The binder covered a largely hydrophobic stretch of β-sheet, its exposed edge strand, and the neighbouring helices and loops on a DeoR/GlpR family DNA-binding transcription regulator from Bacillaceae. All structures and outcomes here were computed, and none was tested by experiment.

Target sequence: MGNAEQNSECQELQLWNNGKQCEEVLAAFNIDIAFITVNALSYEHGLTDFRVHEVGVIKTILSRTKYKVVVADSSKFETSSYINICSLKDIDLIVTDNSIPSHIAEKYNNHNIRVLFQSEGTR

Starting minibinder, 93 residues: MRTHRYTIFLRRERDENGDPFWAGEIRSVNRDGLVLARIVVPVAAYDEDPEFLAELILLFAAEHDGRSRPGDELILDLRADDGRRVRVAMRAQ

The predicted pose of the binder on its target:
């Protein structure tokens, strides 16, 4: 009769308390989910950006996370920028707004690139 | 109709190169604060549009939680240690 949930919460809280030890935070636990944003994404070129520093940070986060979520507004789809980050095949989920053209969402889902968005507008 | 409430508190952290990022835990209020997921967000994602980020986190949280039904109300309270607070709401599909 274990209390795994209580032990897990206690360990997690301790890991969040010291910015001076950022290396220990990243190394001490698996980050369950990365929520990243990029300047551009497309089926052909994957995730791309022009911000050199941000690309480095994003790649580090992606390399250490189990589940990778890209958050991007619909205007970022089927555009590209100068620096490659990764293929869309390396991404588990894309979350976007309800303005995404349906044919783009269908193309991505048909190639096993899952896109989540709110499909109904409010009136 | 049910209301599903989630919270996240983002803490600013630094990686081994001194580069900042946001980290936090998505918790379900309905489930007594159960941690649904631990997330890491690059600084730019939060700084550029925290309301949009919060909306997308909420959509993910409800999907990951798996307890909402069409028409239910979904609410996320996002707080960060920079003092900012964002509240977003939507209806489950």
């Amino acid at each position: 009769m274990g209390n795994a949930e209580q032990n897990s919460e206690c360990q997690e809280l301790q890991l969040w308390n010291n910015g001076k030890q950022c290396e220990e935070v990243l190394a001490a636990f698996n980050i369950d989910i990365a929520f990243i944003t990029v300047n551009a994404l497309s089926y052909e070129h994957g995730l791309t950006d022009f911000r050199v520093h941000e690309v480095g940070v994003i790649k580090t986060i992606l390399s250490r996370t189990k589940y990778k979520v890209v958050v991007a507004d619909s205007s970022k789809f089927e555009t590209s920028s100068y620096i490659n980050i990764c293929s869309l095949k390396d991404i588990d989920l894309i979350v976007t707004d309800n303005s995404i053209p349906s044919h783009i969402a269908e193309k991505y889902n048909n190639h096993n690139i899952r896109v989540l968005f709110q499909s109904e507008g409010t009136r | 109709m049910r209301t599903h409430r989630y919270t996240i508190f983002l803490r600013r952290e630094r990686d081994e190169n001194g580069d900042p990022f946001w980290a936090g835990e998505i918790r379900s209020v309905n489930r007594d604060g159960l941690v649904l997921a631990r997330i890491v967000v690059p600084v730019a994602a939060y700084d550029e549009d925290p309301e949009f980020l919060a909306e997308l986190i909420l959509l993910f949280a409800a999907e990951h939680d798996g307890r909402s039904r069409p028409g239910d109300e979904l609410i996320l309270d996002l707080r960060a240690d920079d003092g900012r607070r964002v509240r977003v709401a939507m209806r489950a599909q």

In the starting model, the binder's strand 3 extended the target's sheet, with Arg38 and Val40 forming backbone hydrogen bonds to target Asp32, Ile33 and Phe35. Its helix 2 laid Phe52, Leu56, Ile57 and Phe60 across the sheet's face. Each later design was made from the running best and compared with it.

The first design combined R11W, M90R and Q93A, and in silico its affinity improved over the start. On strand 5, Arg90 rested against target Gln118, which methionine had only grazed. Terminal Ala93 gave up a hydrogen bond to target Ser119, and position 11 stayed out of contact. The binder shifted, adding helix 2 contacts with target Val95 and Leu116, which may explain the gain. All three edits were carried forward.

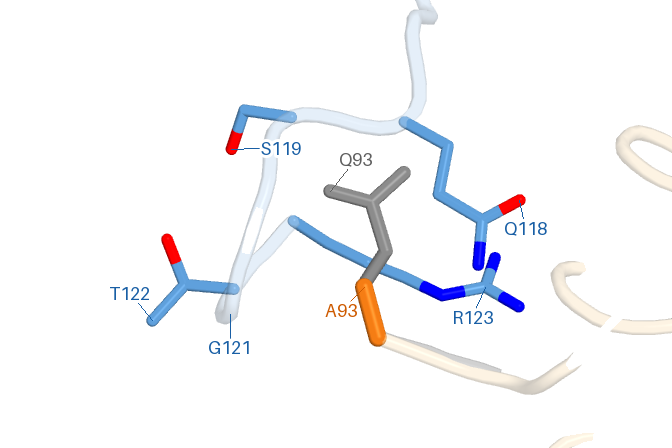
Q93A near target Gln118 and Ser119, with the old binder laid onto the new pose, the old side chain gray, the new one orange and target residues blue. The close-ups each come from a single predicted structure, whose polar contacts are dashed; the discussion ignores those that don't recur across predictions.

After E25R, I39K and L53A, predicted affinity was far lower, and the binder could not be placed reliably. Ile39 on strand 3 had lain against target Phe35, so a charge in that oily spot was a plausible cause. Binder Leu53 had only brushed target Val71, and Glu25 had held no contact.

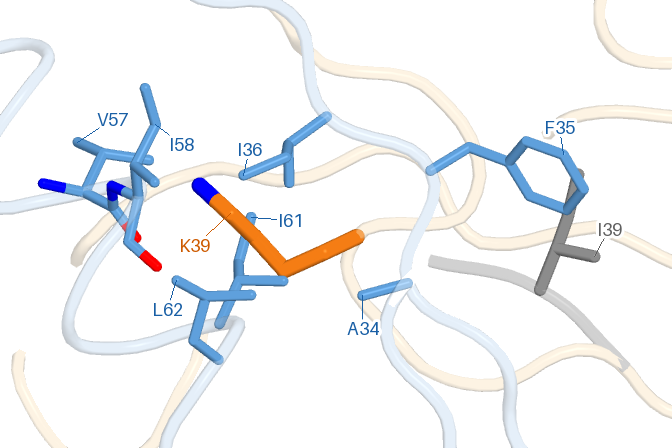
I39K laid onto the earlier pose, near target Phe35, Ile36 and Ile61.

Modelled binding strength for the L56M and H64M design was far higher than for the running best. Both edits sat in helix 2. Met56 kept leucine's target partners, Val71, Val95 and Thr96, while Met64 reached target Phe29, where histidine had made no lasting contact. The binder shifted, bringing its Phe52 and Leu53 onto target Val71. Flexible, nonpolar methionines probably suited this surface, though neither was tested alone. This became the running best.

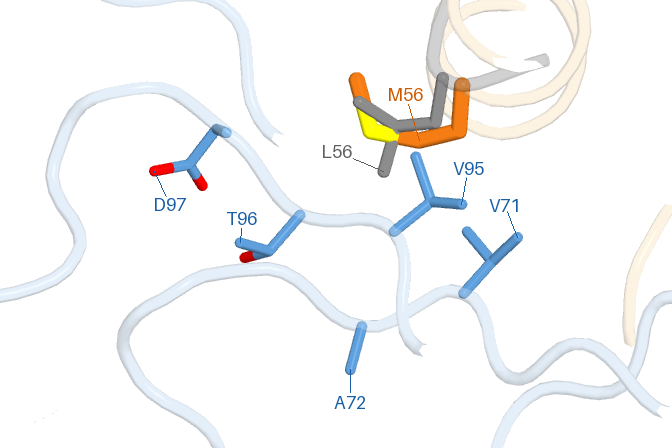
L56M beside target Val71, Val95 and Thr96.

Edited by R31W, I39A and L53F, the binder was predicted to bind about as strongly, so the running best stayed. Ala39 still touched target Phe35, and Phe53 in helix 2 met that ring instead of Val71, perhaps making up for the smaller alanine. Loop residue Trp31 found no partner.

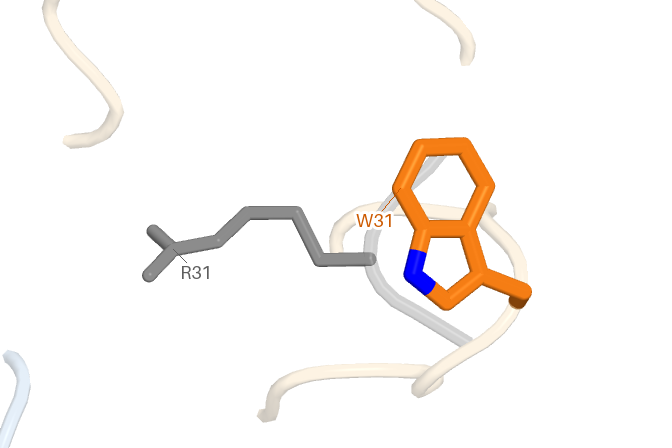
R31W, with the old binder laid onto the new pose and no target residue close enough to draw.

As a variant of the running best, the E16A, M56Q and L59R design was a far weaker predicted binder. Ala16 lost a loop salt bridge to target Arg64, and Gln56 lost contact with target Thr96. Arg59 gained a hydrogen bond to that threonine's backbone, but placing two polar side chains against target Val95 probably cost more than it returned.

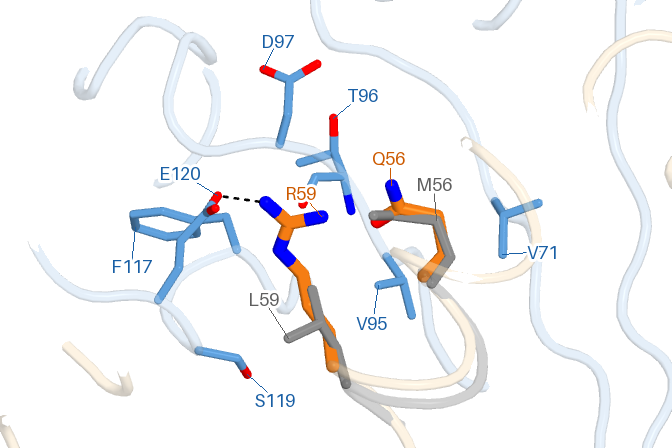
L59R and M56Q near target Val71, Val95, Thr96 and Asp97.

The computed estimate was that N17L and L34K left binding essentially unchanged. Loop position 17 skimmed target Thr60 either way, and position 34 on strand 3 lost only a faint touch on target Leu26. Such fringe positions seemed to matter little.

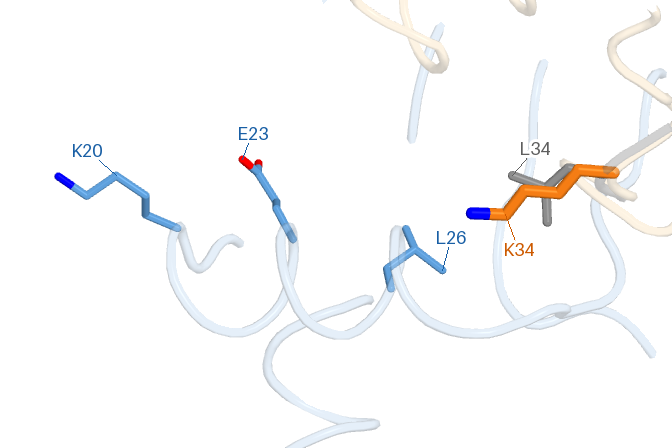
L34K near target Lys20, Glu23 and Leu26.

In silico, the affinity of the D19L, V35L and L59A design declined. On strand 2, Leu19 lost aspartate's hydrogen bond to target His53 and its contact with Val57. Ala59 scarcely reached target Val95 and Gln118, which leucine had covered. Either loss could have mattered, whereas binder Val35 had contributed only a glancing contact.

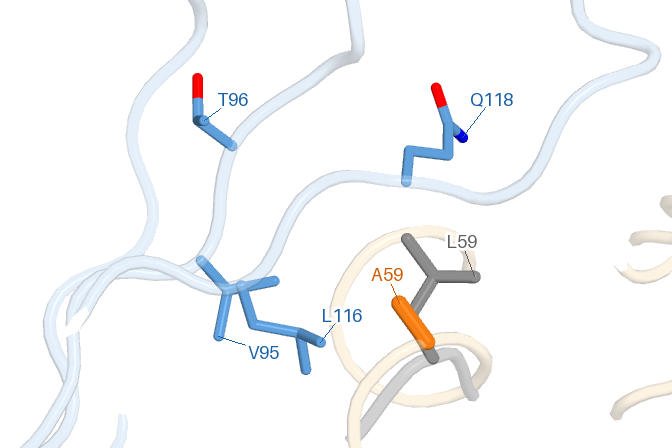
L59A near target Val95, Leu116 and Gln118.

After E63W and A92M, predicted affinity was about the same. In helix 2, Trp63 exchanged a salt bridge with target Arg114 for nonpolar contacts with target Leu15 and Leu93, apparently an even trade. Position 92 on strand 5 remained at the margin of target Gln118.

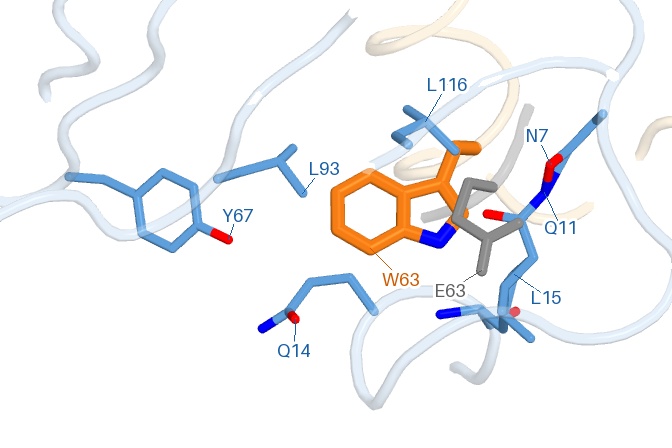
E63W near target Leu15, Leu93 and Leu116, with the old binder laid onto the new pose.

Computed binding strength for the N17T, V40L and F60W design seemed level with the running best. Leu40 kept the strand pairing, which depends on backbone atoms, and added contacts with target Asp32, Ile61 and Thr65. Trp60 held target Ile33 and Phe35 but lost Tyr67, Val69 and Leu93, so gains and losses may have cancelled. Binder Thr17 lay clear of the target.

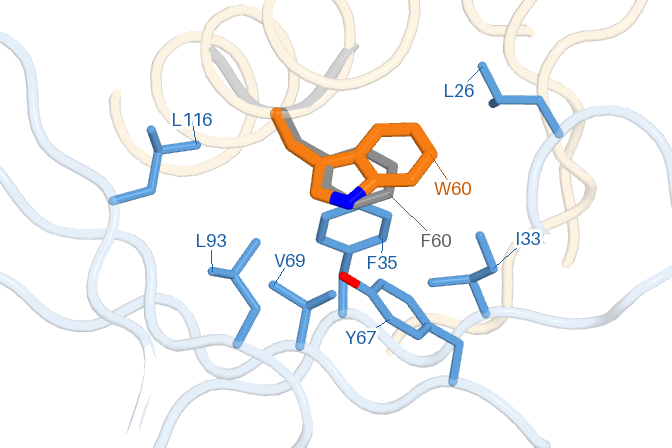
F60W among target Ile33, Phe35, Tyr67 and Val69.

With V41G, M64E and R90Q, the binder was expected to bind far less strongly, and no dependable complex emerged. Glu64 put a charge where methionine had met target Phe29, and glycine, a poor strand former, may have loosened strand 3 beside the paired backbone. Binder Arg90 had only grazed target Gln118 in the running best.

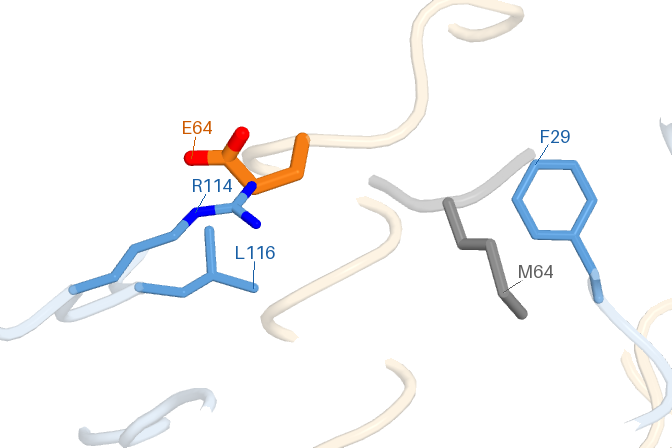
M64E laid onto the earlier pose, near target Phe29, Arg114 and Leu116.

The P42Y, M56Q and F60Y design was a far weaker binder in the model. Tyr42, in the loop after strand 3, added hydrogen bonds to target Phe35, Thr37 and Glu54. However, Gln56 left target Val71 and Thr96, and Tyr60 left target Tyr67, Val69 and Leu93. The new bonds apparently could not replace hydrophobic cover of the sheet.

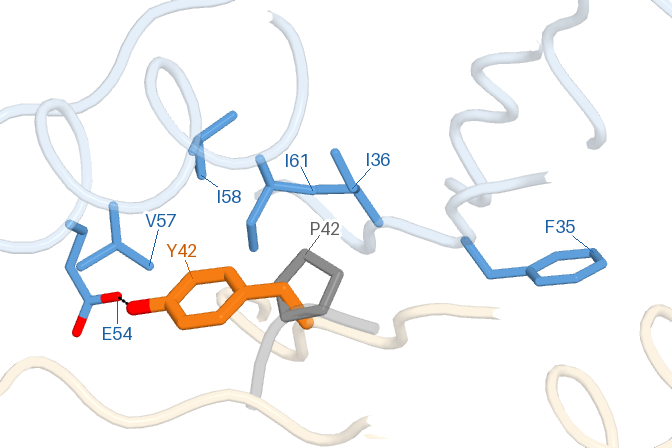
P42Y near target Phe35, Glu54 and Ile61, with the old binder laid onto the new pose.

The prediction was that V43A, F52A and M64L weakened binding greatly. Removing the ring at binder position 52 erased its contacts with target Val71, Ala72 and Asp73, while Leu64 met target Trp16 and Val25 instead of Phe29. Both ends of the helix 2 contact surface thus changed, and either could have been responsible. Position 43 in helix 1 had no partner before or after.

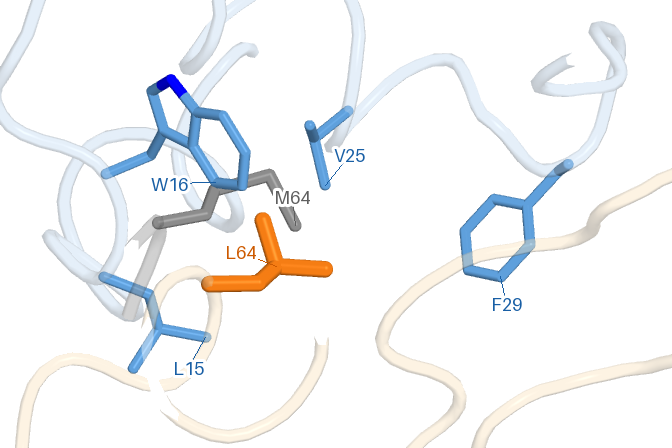
M64L near target Trp16, Val25 and Phe29.

In silico, the affinity of the R2K, F21Y and E63D design was on par with the running best. Tyr21 on strand 2 hydrogen-bonded to target Arg64, which lost its salt bridge to binder Glu16. The shorter Asp63 still paired with target Arg114, and position 2 remained off the interface.

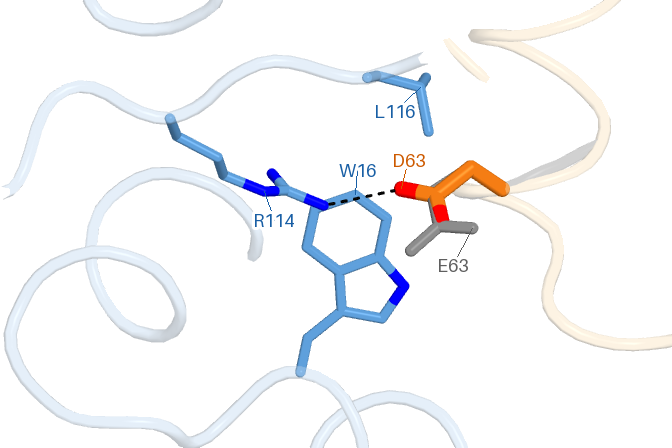
E63D near target Arg114 and Leu116, with the old binder laid onto the new pose.

After A37S and L53Y, computed affinity was far lower. Ser37 on strand 3 nearly lost alanine's contact with target Ile33, while Tyr53 hydrogen-bonded to the backbone of target Phe35 and Ile36 as the binder shifted. The contacts alone did not explain so large a drop. Since phenylalanine had been tolerated at 53, albeit alongside I39A, crowding or the cost of burying hydroxyl groups were possible causes.

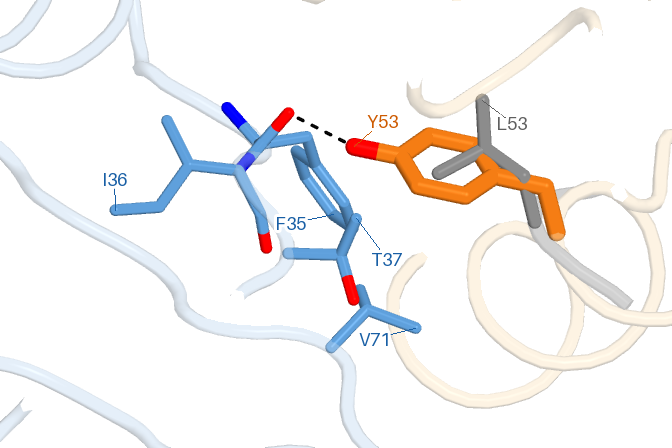
L53Y beside target Phe35, Ile36, Thr37 and Val71.

Predicted binding strength for the D15T and E48D design seemed level with the running best. Thr15 on strand 1 still leaned on target Thr60, and Asp48 in helix 1 preserved the charge that paired with target Arg51.

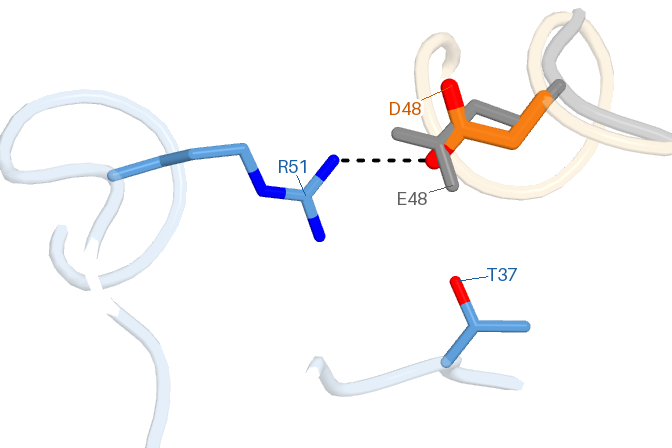
E48D beside target Thr37 and Arg51.

Edited by V35Y, R38K and R90Q, the binder was expected to bind about as strongly. Lys38 kept backbone pairing with target Ile33 but lost that with Ile31 and the salt bridge to Asp32, suggesting that this end of the pairing had some slack. Binder Tyr35 made no stable contact, and Gln90, like arginine, only skirted target Gln118.

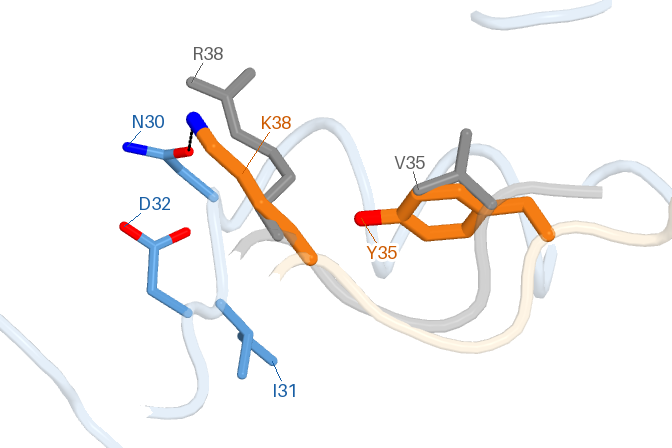
R38K and V35Y near target Asn30, Ile31 and Asp32.

As a variant of the running best, the V41A, E63D and A92G design was a far weaker predicted binder. It docked differently, with Ala41 against target Ile33 and Phe35 and Gly92 out of contact. Asp63 kept its salt bridge and had been tolerated earlier, which pointed to the other edits. Binder Val41 had hardly touched the target, but its branched side chain may have stabilized strand 3, consistent with the earlier glycine result.

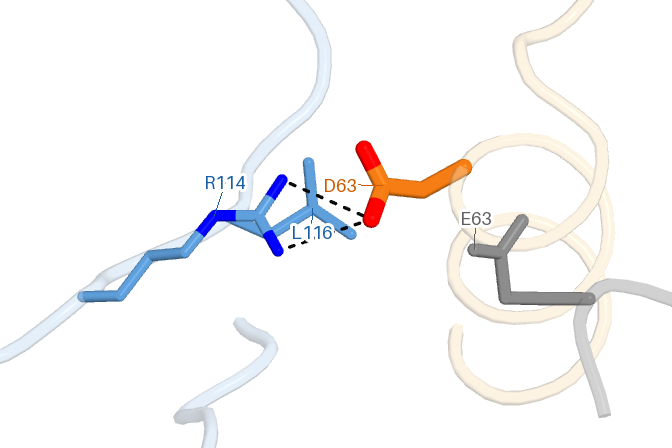
E63D beside target Arg114 and Leu116, with the old binder laid onto the new pose.

The model's estimate was that P42T, I57M and A93E left binding about the same. Thr42 added a backbone hydrogen bond to target Phe35 but lost Ile61, and Met57 covered that phenylalanine as isoleucine had. Glu93 hydrogen-bonded to target Ser119, though bonds at a chain end often gain little because water competes for them.

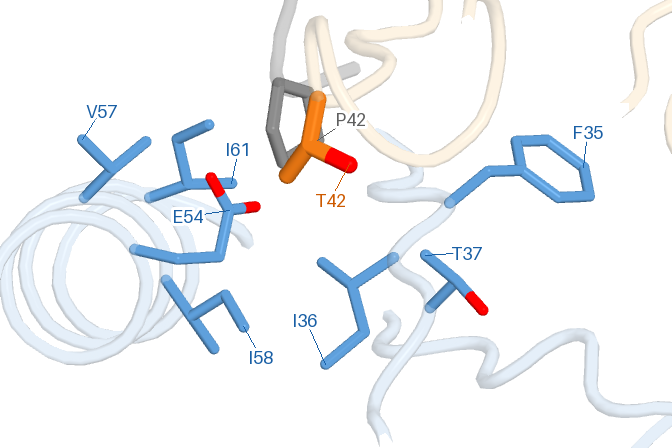
P42T near target Phe35, Ile36 and Ile61.

In silico, the affinity of the D15E, D32W and M56F design declined sharply. Glu15 took over the salt bridge to target Arg64 from binder Glu16, and loop residue Trp32 made no contact. Phe56 retained methionine's partners and added target Asp97, but the binder shifted and its Leu53 left target Val71. The rigid ring may have fitted poorly, although the contacts gave no clear explanation.

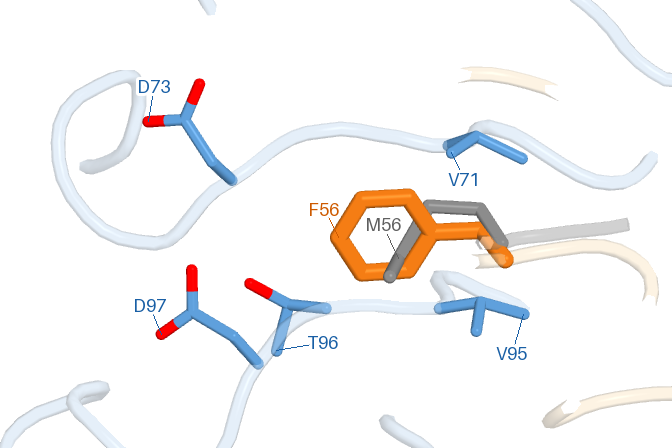
M56F among target Val71, Val95, Thr96 and Asp97.

The best design overall carried R11W, L56M, H64M, M90R and Q93A, and was predicted to bind far more strongly than the start.

Final sequence: MRTHRYTIFLWRERDENGDPFWAGEIRSVNRDGLVLARIVVPVAAYDEDPEFLAEMILLFAAEMDGRSRPGDELILDLRADDGRRVRVARRAA

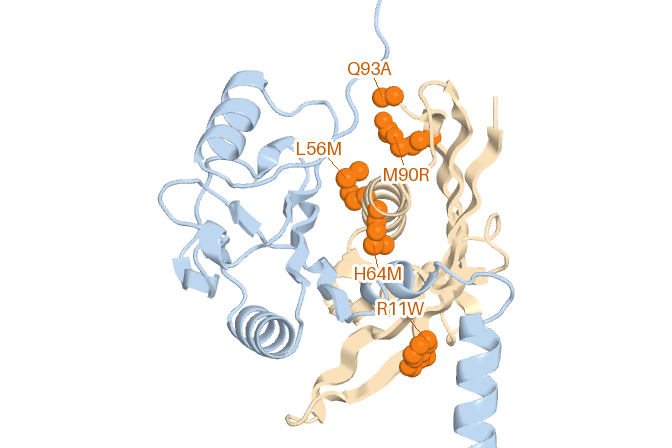
The final complex, with the target pale blue, the binder pale orange and side chains that differ from the start as orange spheres.

The predictions favored a binder that paired with the target's edge strand and covered the adjoining sheet with nonpolar side chains. On strand 3, positions 38 and 40 supplied the backbone bonds, supported by alanine at 37, a nonpolar residue at 39 and valine at 41. On helix 2, the favored set was Phe52 and Met56 over target Val71, Leu59 on target Val95, Phe60 over target Ile33 and Phe35, and Met64 against target Phe29, with hydrophobic residues at 53 and 57. Around the rim, binder Asp19 appeared worth keeping, while individual salt bridges were replaceable.

The predictions disfavored designs with charged or polar groups at binder positions 37, 39, 53, 56 or 64, smaller side chains at 41, 52 or 59, phenylalanine at 56 or leucine at 64. Because edits always came in groups, these preferences remained inferences, but extra hydrogen bonds repeatedly failed to rescue designs that disturbed the hydrophobic centre.